# Nanobody replacements against a Streptococcus phage protein

Target, a phage protein from Streptococcus: MHDSIENWEQAPKHAHSTMNNLLLKAVTDRNAKQLREERGGYNGIDSLTSDELEQYQAFEDMVIAMIGLNMSYQEIKAMAFRNKKTRQRSA

Starting nanobody (both chains numbered sequentially): QVQLQESGGGLVQPGGSLRLSCAASGDISRYLAHGWYRQSPGKQRELVATILSDGSTRHVYSVKGRFTISRENAKNAWYLQMNSLKPEDTGVYYCHAFDVNGRFSWGQGTQVTVSS

This is the structural model for those sequences.
């Protein structure tokens, strides 16, 4: 992720933490602070289950690819959460 | 996971056209994105074009205006129309799908060679 953010013309402010929290929210519906408070751990990522980590890594790969298309933060966020309500209702 | 199969690759002269097709073994309607990646010699795999669940499309800058992604949900298929091909477009092209649970499906790849 770091190299992709450095070359990203449309990077948001605080891009590394913003994008890490986007990934965590896409997978767990929680940001790093919430995960630390609810599950313990150091950085939120270290508290993920193996299934959650697999999803996190796949979402990260997709986000890196979209950054390579010079997509904005808002476009990437829309992709990550477009069907979020449907996933939550289905689960 | 659906199974994906590319077709339409080959050898073409600079300035020529190819149309890549991706056929899926099942319903593609529950995916966040469908797309095409390529891997050129000596480079990392890159996303070339994507079509999102709402039908919007994005293309990497180097192919903008030359390549067009499209999708036919009823046929469980998506396509890459490649016009004005250049030698730098040479590579292995992979179709891919990214589902709502954060899972990738990949094709085997099809070779595109642009050479005189």
């Amino acid at each position: 992720m770091h190299d992709s953010i450095e070359n990203w013309e449309q990077a948001p402010k605080h891009a590394h933490s913003t994008m890490n929290n986007l990934l965590l929210k896409a997978v767990t519906d929680r940001n790093a602070k919430q995960l630390r408070e609810e599950r313990g751990g150091y950085n939120g990522i270290d508290s993920l289950t193996s299934d959650e980590l697999e999803q996190y890594q796949a979402f990260e790969d997709m986000v890196i690819a979209m950054i390579g298309l010079n997509m904005s933060y808002q476009e990437i966020k829309a992709m990550a959460f477009r069907n979020k309500k449907t996933r939550q209702r289905s689960a | 996971q659906v199974q994906l199969q590319e077709s339409g690759g080959g050898l073409v002269q600079p300035g020529g056209s190819l149309r890549l097709s991706c056929a899926a073994s099942g319903d593609i309607s529950r995916y966040l994105a469908h797309g095409w990646y390529r891997q050129s010699p000596g480079k990392q795999r890159e996303l070339v074009a994507t079509i999102l669940s709402d039908g919007s499309t994005r293309h990497v800058y180097s192919v903008k205006g030359r390549f067009t992604i499209s999708r036919e949900n009823a046929k469980n298929a998506w396509y890459l129309q490649m016009n004005s091909l250049k030698p730098e477009d040479t590579g292995v092209y992979y179709c891919h799908a990214f589902d709502v649970n954060g899972r990738f499906s990949w094709g085997q790849g099809t070779q595109v060679t642009v050479s005189s």

All structures and binding effects described here were predicted by computation, and none was measured.

## Leu32Ala + Ser53Met

In the starting nanobody, the first baseline, CDR1 Leu32 packed against target Phe59, Met79 and Asn83, and CDR2 Ser53 hydrogen-bonded to target Arg82. The candidate was predicted to bind much more weakly and had no reliable pose. Alanine may have left a gap, and methionine lacks serine's hydroxyl.

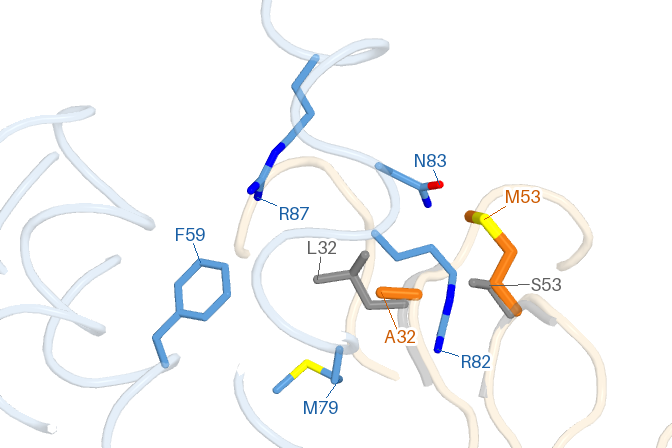
Leu32Ala + Ser53Met overlaid on the baseline pose near target Phe59, Met79 and Arg82, with old side chains gray, new ones orange and target residues blue. The close-ups each come from a single predicted structure, whose polar contacts are dashed; the discussion ignores those that don't recur across predictions.

## Phe98Leu + Phe104Ser

Both CDR3 phenylalanines contacted target Ala58 and Met62. Phe98 also reached target Phe59 and Met79, and Phe104 reached target Asp61. Predicted affinity fell sharply, and the binder could not be placed confidently. Removing both rings probably left this largely nonpolar patch poorly covered.

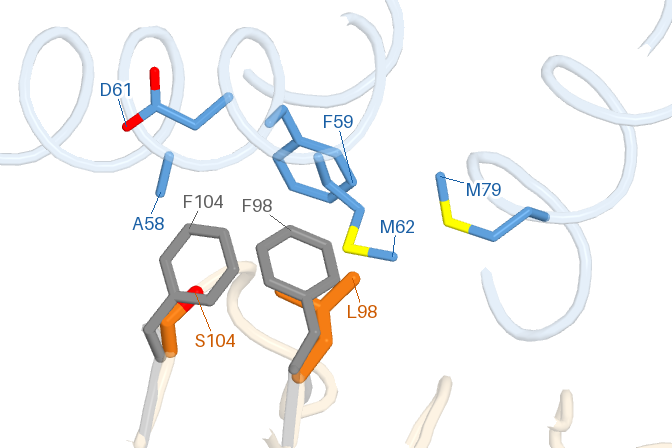
Phe98Leu + Phe104Ser overlaid on the baseline pose near target Phe59 and Met62.

## Ser53Gln + Val100Trp

Ser53 supplied a hydrogen bond to target Arg82, while CDR3 Val100 lay against target Asn83 and Arg87. Much weaker binding was predicted, with no dependable pose. Both new side chains were larger, so crowding was a possible cause.

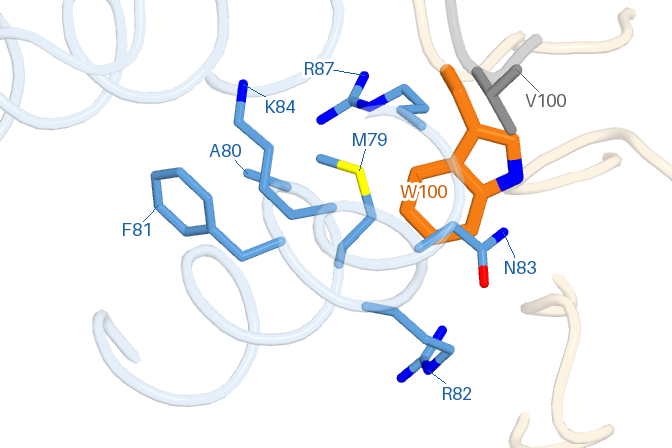
Val100Trp overlaid on the baseline pose near target Asn83 and Arg87.

## Phe98Gln + Phe104Ile

These replacements again removed the two rings around target Ala58 and Met62. Predicted affinity dropped steeply, and the pose was uncertain. Polar glutamine seemed a poor match for the nonpolar surroundings of position 98, although its effect was not isolated.

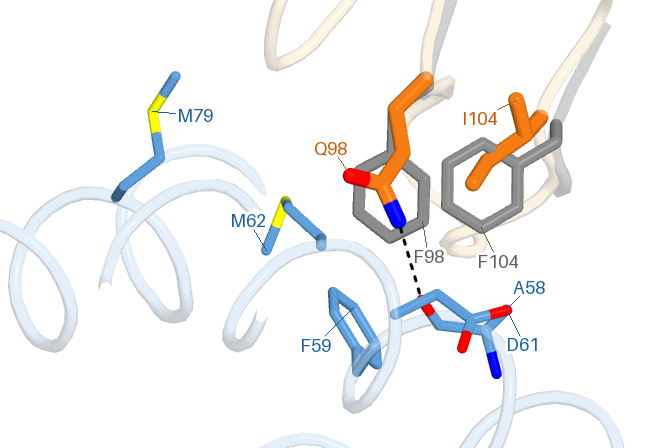
Phe98Gln + Phe104Ile beside target Ala58, Phe59 and Met62.

## Thr50Val + Phe104Met

CDR2 Thr50 only grazed target Met62 and Leu69, whereas Phe104 packed against target Ala58, Asp61 and Met62. The candidate was predicted to bind more weakly. Val50 gained packing with target Leu69, but Met104 merely brushed the ring's former partners. Binder Asp54 lost its salt bridge to target Arg82, and binder His96 lost its packing on target Met62. These losses probably outweighed the gain.

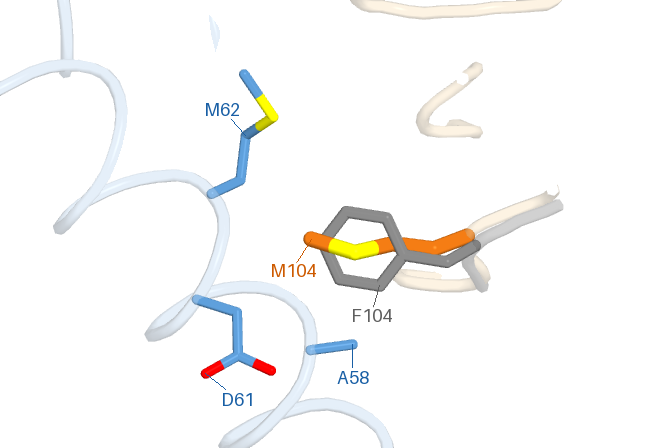
Phe104Met beside target Ala58, Asp61 and Met62.

## His59Asn + Asn101Leu + Gly102Arg

All three original residues made marginal contacts: CDR2 His59 with target Leu69, CDR3 Asn101 with target Gln55 and Arg87, and CDR3 Gly102 with target Gln55, Ala58 and Phe59. Predicted affinity rose, and this candidate became the baseline.

Arg102 packed against target Glu54, while Asn59 and Leu101 remained peripheral. The pose shifted, bringing binder Thr50 against target Met66 and Leu69 and moving binder Leu32 from target Met79 to Met62. Binder His96 lost its packing on target Met62, as did binder Phe98 on target Ala58. The gain may have reflected this overall reseating and could not be assigned to one replacement.

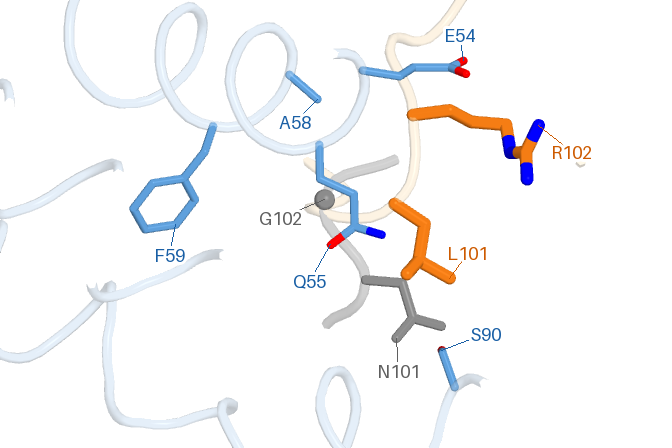
Asn101Leu + Gly102Arg beside target Glu54, Gln55 and Ala58.

## Leu52Val + Asp54Leu

In CDR2, Leu52 rested on target Met79, and Asp54 formed a salt bridge with target Arg82. The candidate was predicted to bind far more weakly, and no credible pose emerged. Valine has a shorter reach and leucine cannot pair with a charge, so both contacts may have suffered.

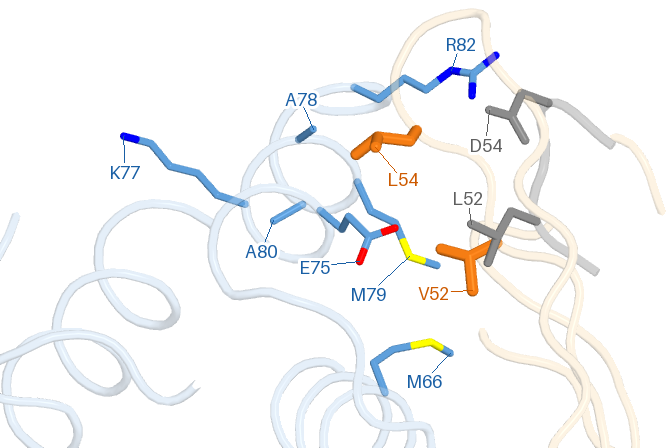
Leu52Val + Asp54Leu overlaid on the baseline pose near target Met79 and Arg82.

## Ser53Asn + Val100Ile

Ser53 still hydrogen-bonded to target Arg82, and Val100 now packed against target Phe59 and Arg87. Predicted affinity fell. Asn53 touched the arginine without the hydrogen bond, and Ile100 had no persistent contact. The pose also shifted, with packing gained and lost around binder Leu32, Thr50 and Phe98. Even modest enlargement may have disturbed the fit.

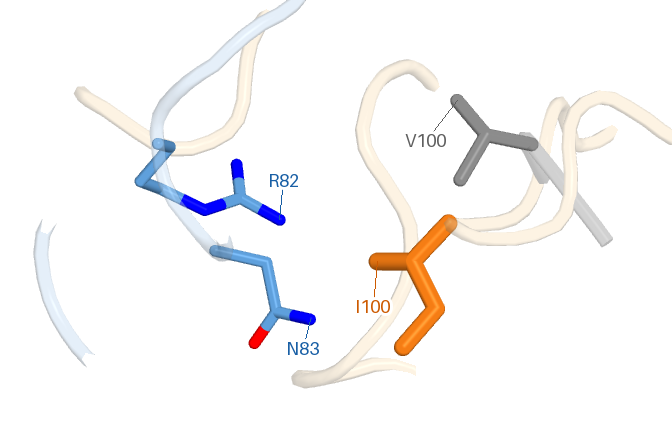
Val100Ile with target Arg82 and Asn83, the baseline binder overlaid on the new pose.

## Leu32Gln + Asp99Ser

Leu32 lay against target Phe59 and Met62, while CDR3 Asp99 scarcely reached target Ala58. This candidate was predicted to bind more tightly and was adopted as the baseline.

Gln32 hydrogen-bonded to the backbone of target Met79, Ala80 and Arg82 and packed against Met79. Ser99 made no lasting contact. In the shifted pose, binder Phe98 traded target Ala65 and Met66 for Phe59 and Met79, binder Val100 reached target Ala26, and binder Thr50 left target Met66. The glutamine amide plausibly helped by satisfying backbone groups near a helix end, which leucine cannot do, although Asp99Ser may also have contributed.

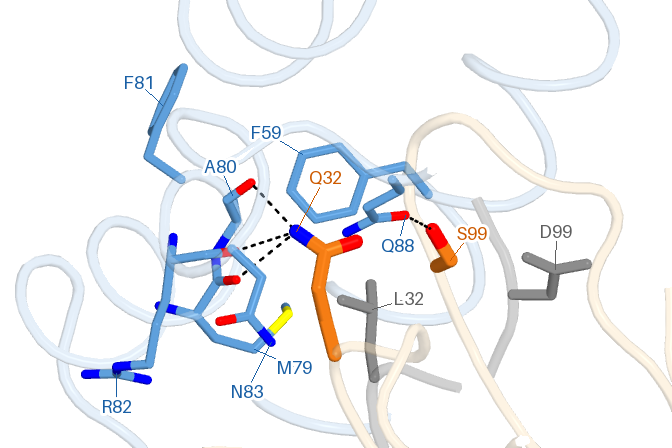
Leu32Gln + Asp99Ser with target Met79, Ala80 and Arg82.

## Leu52Gly + Ser53Tyr

Leu52 packed on target Met79, and Ser53 now only skimmed target Arg82 and Asn83. A large fall in affinity was predicted, without a trustworthy pose. Glycine removed the side chain covering the methionine, and tyrosine may have been too bulky next to it.

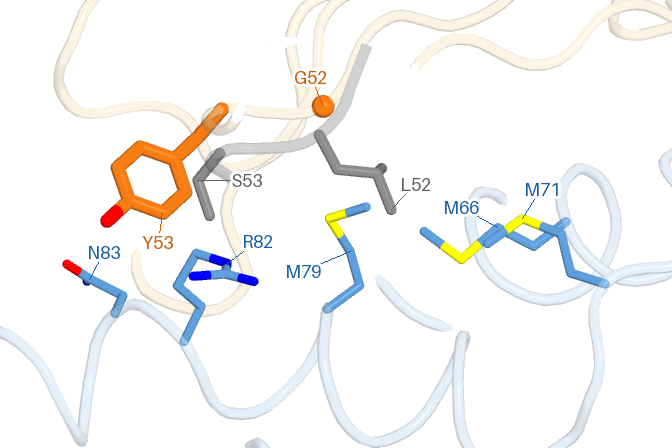
Ser53Tyr + Leu52Gly near target Met79, Arg82 and Asn83.

## Leu101Arg + Arg102Pro

Leu101 packed against target Lys84, and its backbone hydrogen-bonded to target Gln55. Arg102 no longer had a stable partner. The candidate was predicted to bind more weakly. Arg101 retained only a glancing contact with target Gln55, and Pro102 made no steady contact. Positive charge near the target lysine, or proline's constraint on the loop, could have cost these interactions.

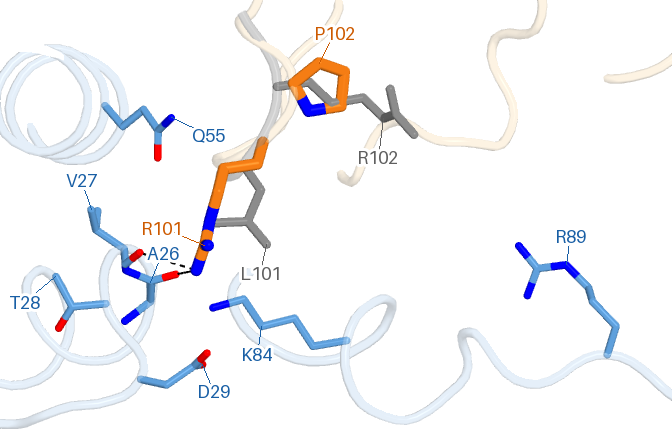
Leu101Arg + Arg102Pro near target Gln55 and Lys84.

## Arg30Gly + Phe104Gln

CDR1 Arg30 had no consistent target contact, and the packing of Phe104 was by now limited to target Ala58. Predicted affinity increased, making this candidate the baseline. Gly30 remained out of contact and Gln104 only grazed the alanine, so the contacts did not explain the gain. In this pose, the ring at 104 appeared dispensable.

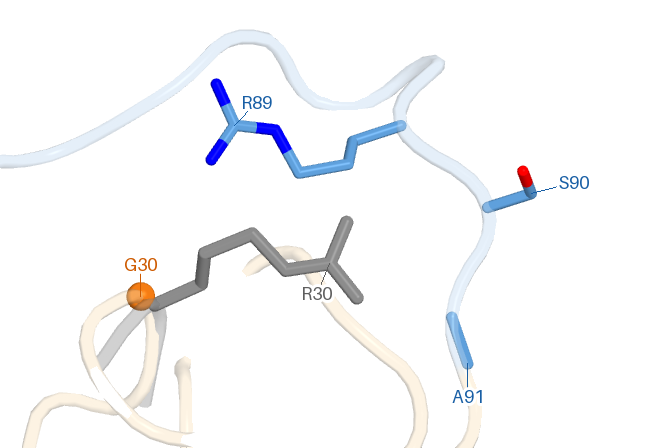
Arg30Gly with target Arg89, Ser90 and Ala91.

## Thr57Ser + Arg103Pro

CDR2 Thr57 made no sustained contact, while CDR3 Arg103 formed a salt bridge with target Glu54. Predicted affinity was essentially unchanged, and the baseline was kept. Ser57 stayed clear of the target. Pro103 packed against target Gln88, Arg89 and Ser90, and binder Arg102 reached target Lys85, perhaps offsetting the lost salt bridge.

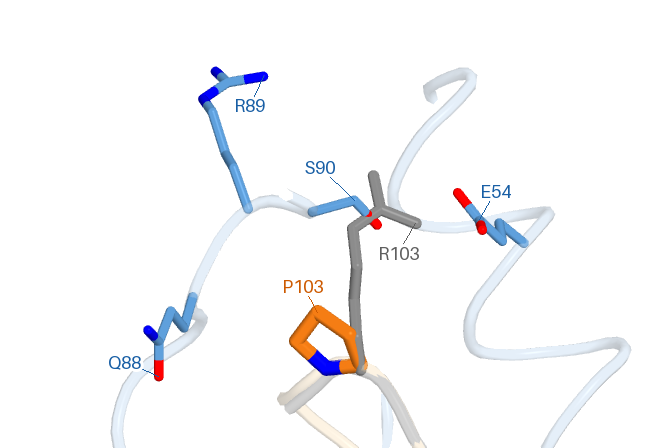
Arg103Pro with target Glu54, Gln88, Arg89 and Ser90.

## Ser53Leu + Phe98His

Ser53 lightly touched target Arg82 and Asn83, whereas Phe98 spanned target Ala58, Phe59, Met62 and Met79. The candidate was predicted to bind much more weakly. Leu53 packed against both of serine's neighbors, but His98 kept only target Phe59 and Met62. Framework Tyr37 lost target Ala65, while binder Arg58 gained target Leu69. The smaller, more polar ring probably covered the hydrophobic patch less well, though Leu53 may have shared responsibility.

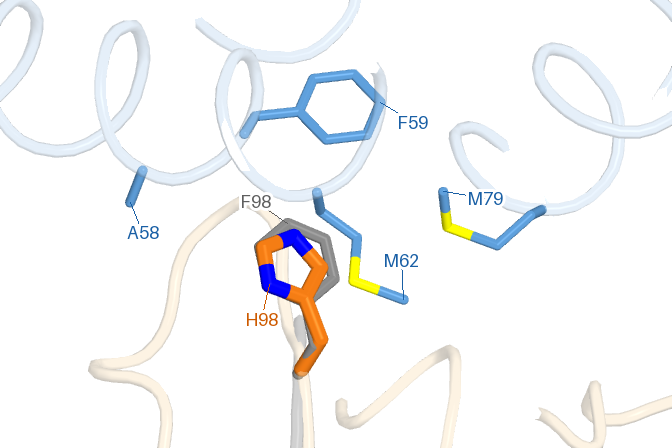
Phe98His beside target Ala58, Phe59, Met62 and Met79.

## Arg58Lys + Arg102Gln

CDR2 Arg58 packed on target Met71 and formed a salt bridge with target Glu75, while Arg102 had no steady contact. The candidate was predicted to bind about as tightly as the baseline, which was retained. Lys58 preserved both interactions and added target Leu69, suggesting that either long, positive side chain suited the site. Gln102 touched target Lys85, and binder Arg103 lost its salt bridge to target Glu54.

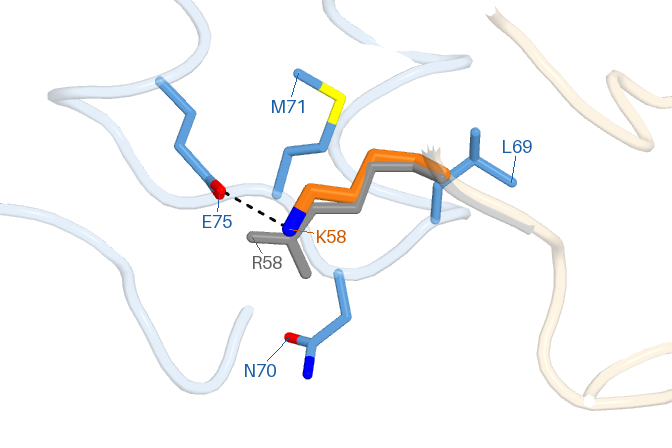
Arg58Lys beside target Leu69, Met71 and Glu75.

## Asp54Ser + Phe98Ile + Arg102Lys

Asp54 paired with target Arg82, Phe98 covered the patch from target Ala58 to Met79, and Arg102 lacked a regular partner. Predicted affinity declined. Ser54 touched the arginine without a salt bridge, Ile98 lost target Met79, and Lys102 remained unengaged.

The backbone hydrogen bond to target Gln55 passed from binder Leu101 to Val100, and these two lost target Lys84 and Ala80, respectively. New contacts from binder Leu52 to target Met66 and binder Arg103 to target Asp51 apparently did not compensate.

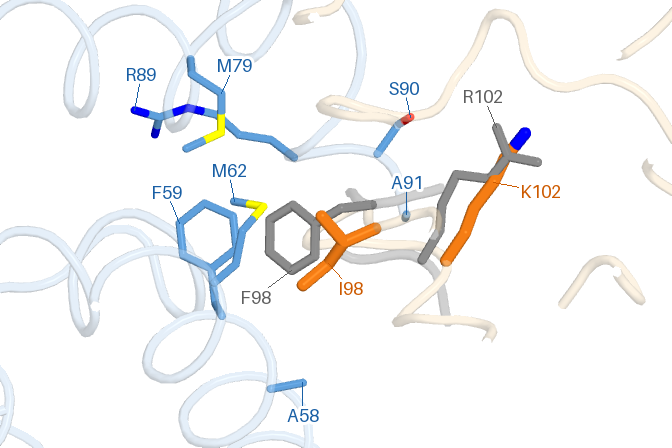
Phe98Ile + Arg102Lys with target Phe59, Met62, Met79 and Arg89.

## Gln32Lys + Arg58Tyr

Gln32 hydrogen-bonded to the backbone of target Met79, Ala80 and Arg82, and Arg58 engaged target Met71 and Glu75. Binding was predicted to be far weaker, and the pose was unresolved. Lysine probably could not reproduce the amide's bonding beside the positive target Arg82, and tyrosine offered no charge for the glutamate.

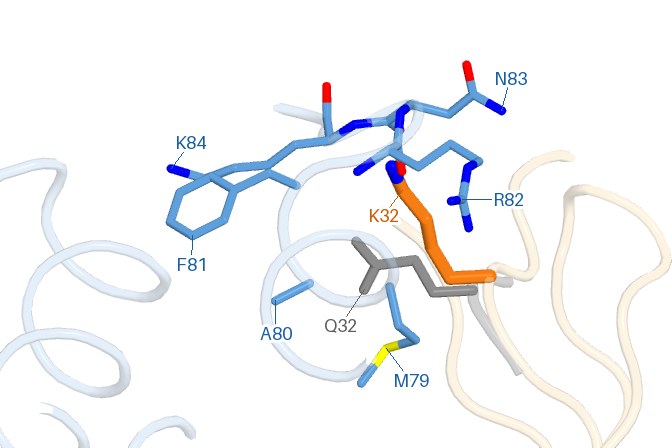
Gln32Lys overlaid on the baseline pose near target Met79, Ala80 and Arg82.

## Ala33Ile + Asp54Trp

CDR1 Ala33 made slight contact with target Met62 and Met66, while Asp54 held the salt bridge to target Arg82. Predicted affinity fell substantially, with no convincing placement of the binder. Loss of the negative charge, crowding by either larger residue, or both could have been responsible.

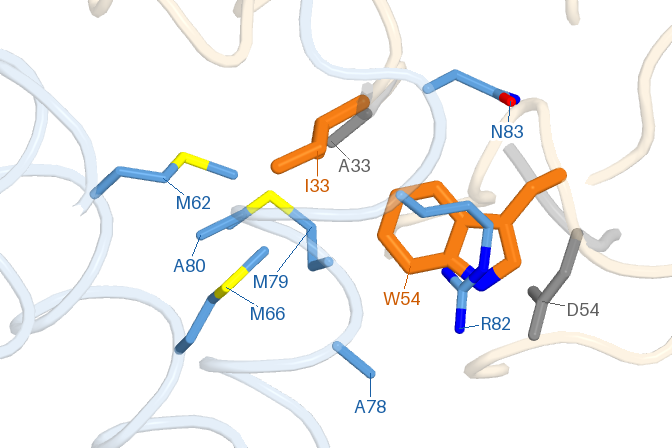
Asp54Trp + Ala33Ile overlaid on the baseline pose near target Met62, Met66 and Arg82.

## Final design and target preferences

The best design carried Arg30Gly + Leu32Gln + His59Asn + Asp99Ser + Asn101Leu + Gly102Arg + Phe104Gln. It was predicted to bind much more tightly than the starting nanobody, with a confidently modelled interface.

Final sequence: QVQLQESGGGLVQPGGSLRLSCAASGDISGYQAHGWYRQSPGKQRELVATILSDGSTRNVYSVKGRFTISRENAKNAWYLQMNSLKPEDTGVYYCHAFSVLRRQSWGQGTQVTVSS

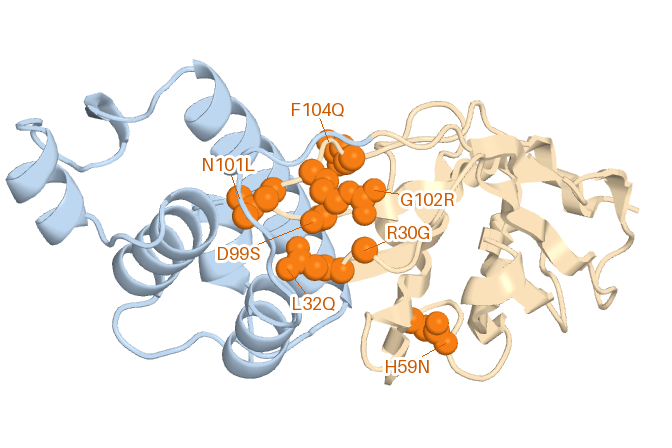
The final complex, with the target pale blue, the binder pale orange and side chains differing from the start as orange spheres.

The predictions favored hydrophobic coverage of the target's helices, with binder Phe98 on target Ala58, Phe59, Met62 and Met79, and binder Leu52 on Met79. Framework Tyr37, Leu47 and Val60 covered target Ala65 and Leu69. In CDR3, aliphatic Val100 met target Ala26, Val27, Phe59 and Ala80, while Leu101 met target Val27, Lys84 and Arg87 and bonded through its backbone to Gln55.

The favored polar partners were glutamine at binder position 32 for the target backbone at Met79, Ala80 and Arg82, aspartate at 54 for target Arg82, and arginine or lysine at 58 for target Glu75. The salt bridge from binder Arg103 to target Glu54 appeared replaceable.

The predictions argued against replacing binder Phe98, shortening Leu52, removing the charge of Asp54, or enlarging Ser53 or Val100. Every candidate that did so lost predicted affinity, although each carried several replacements, leaving the individual effects uncertain.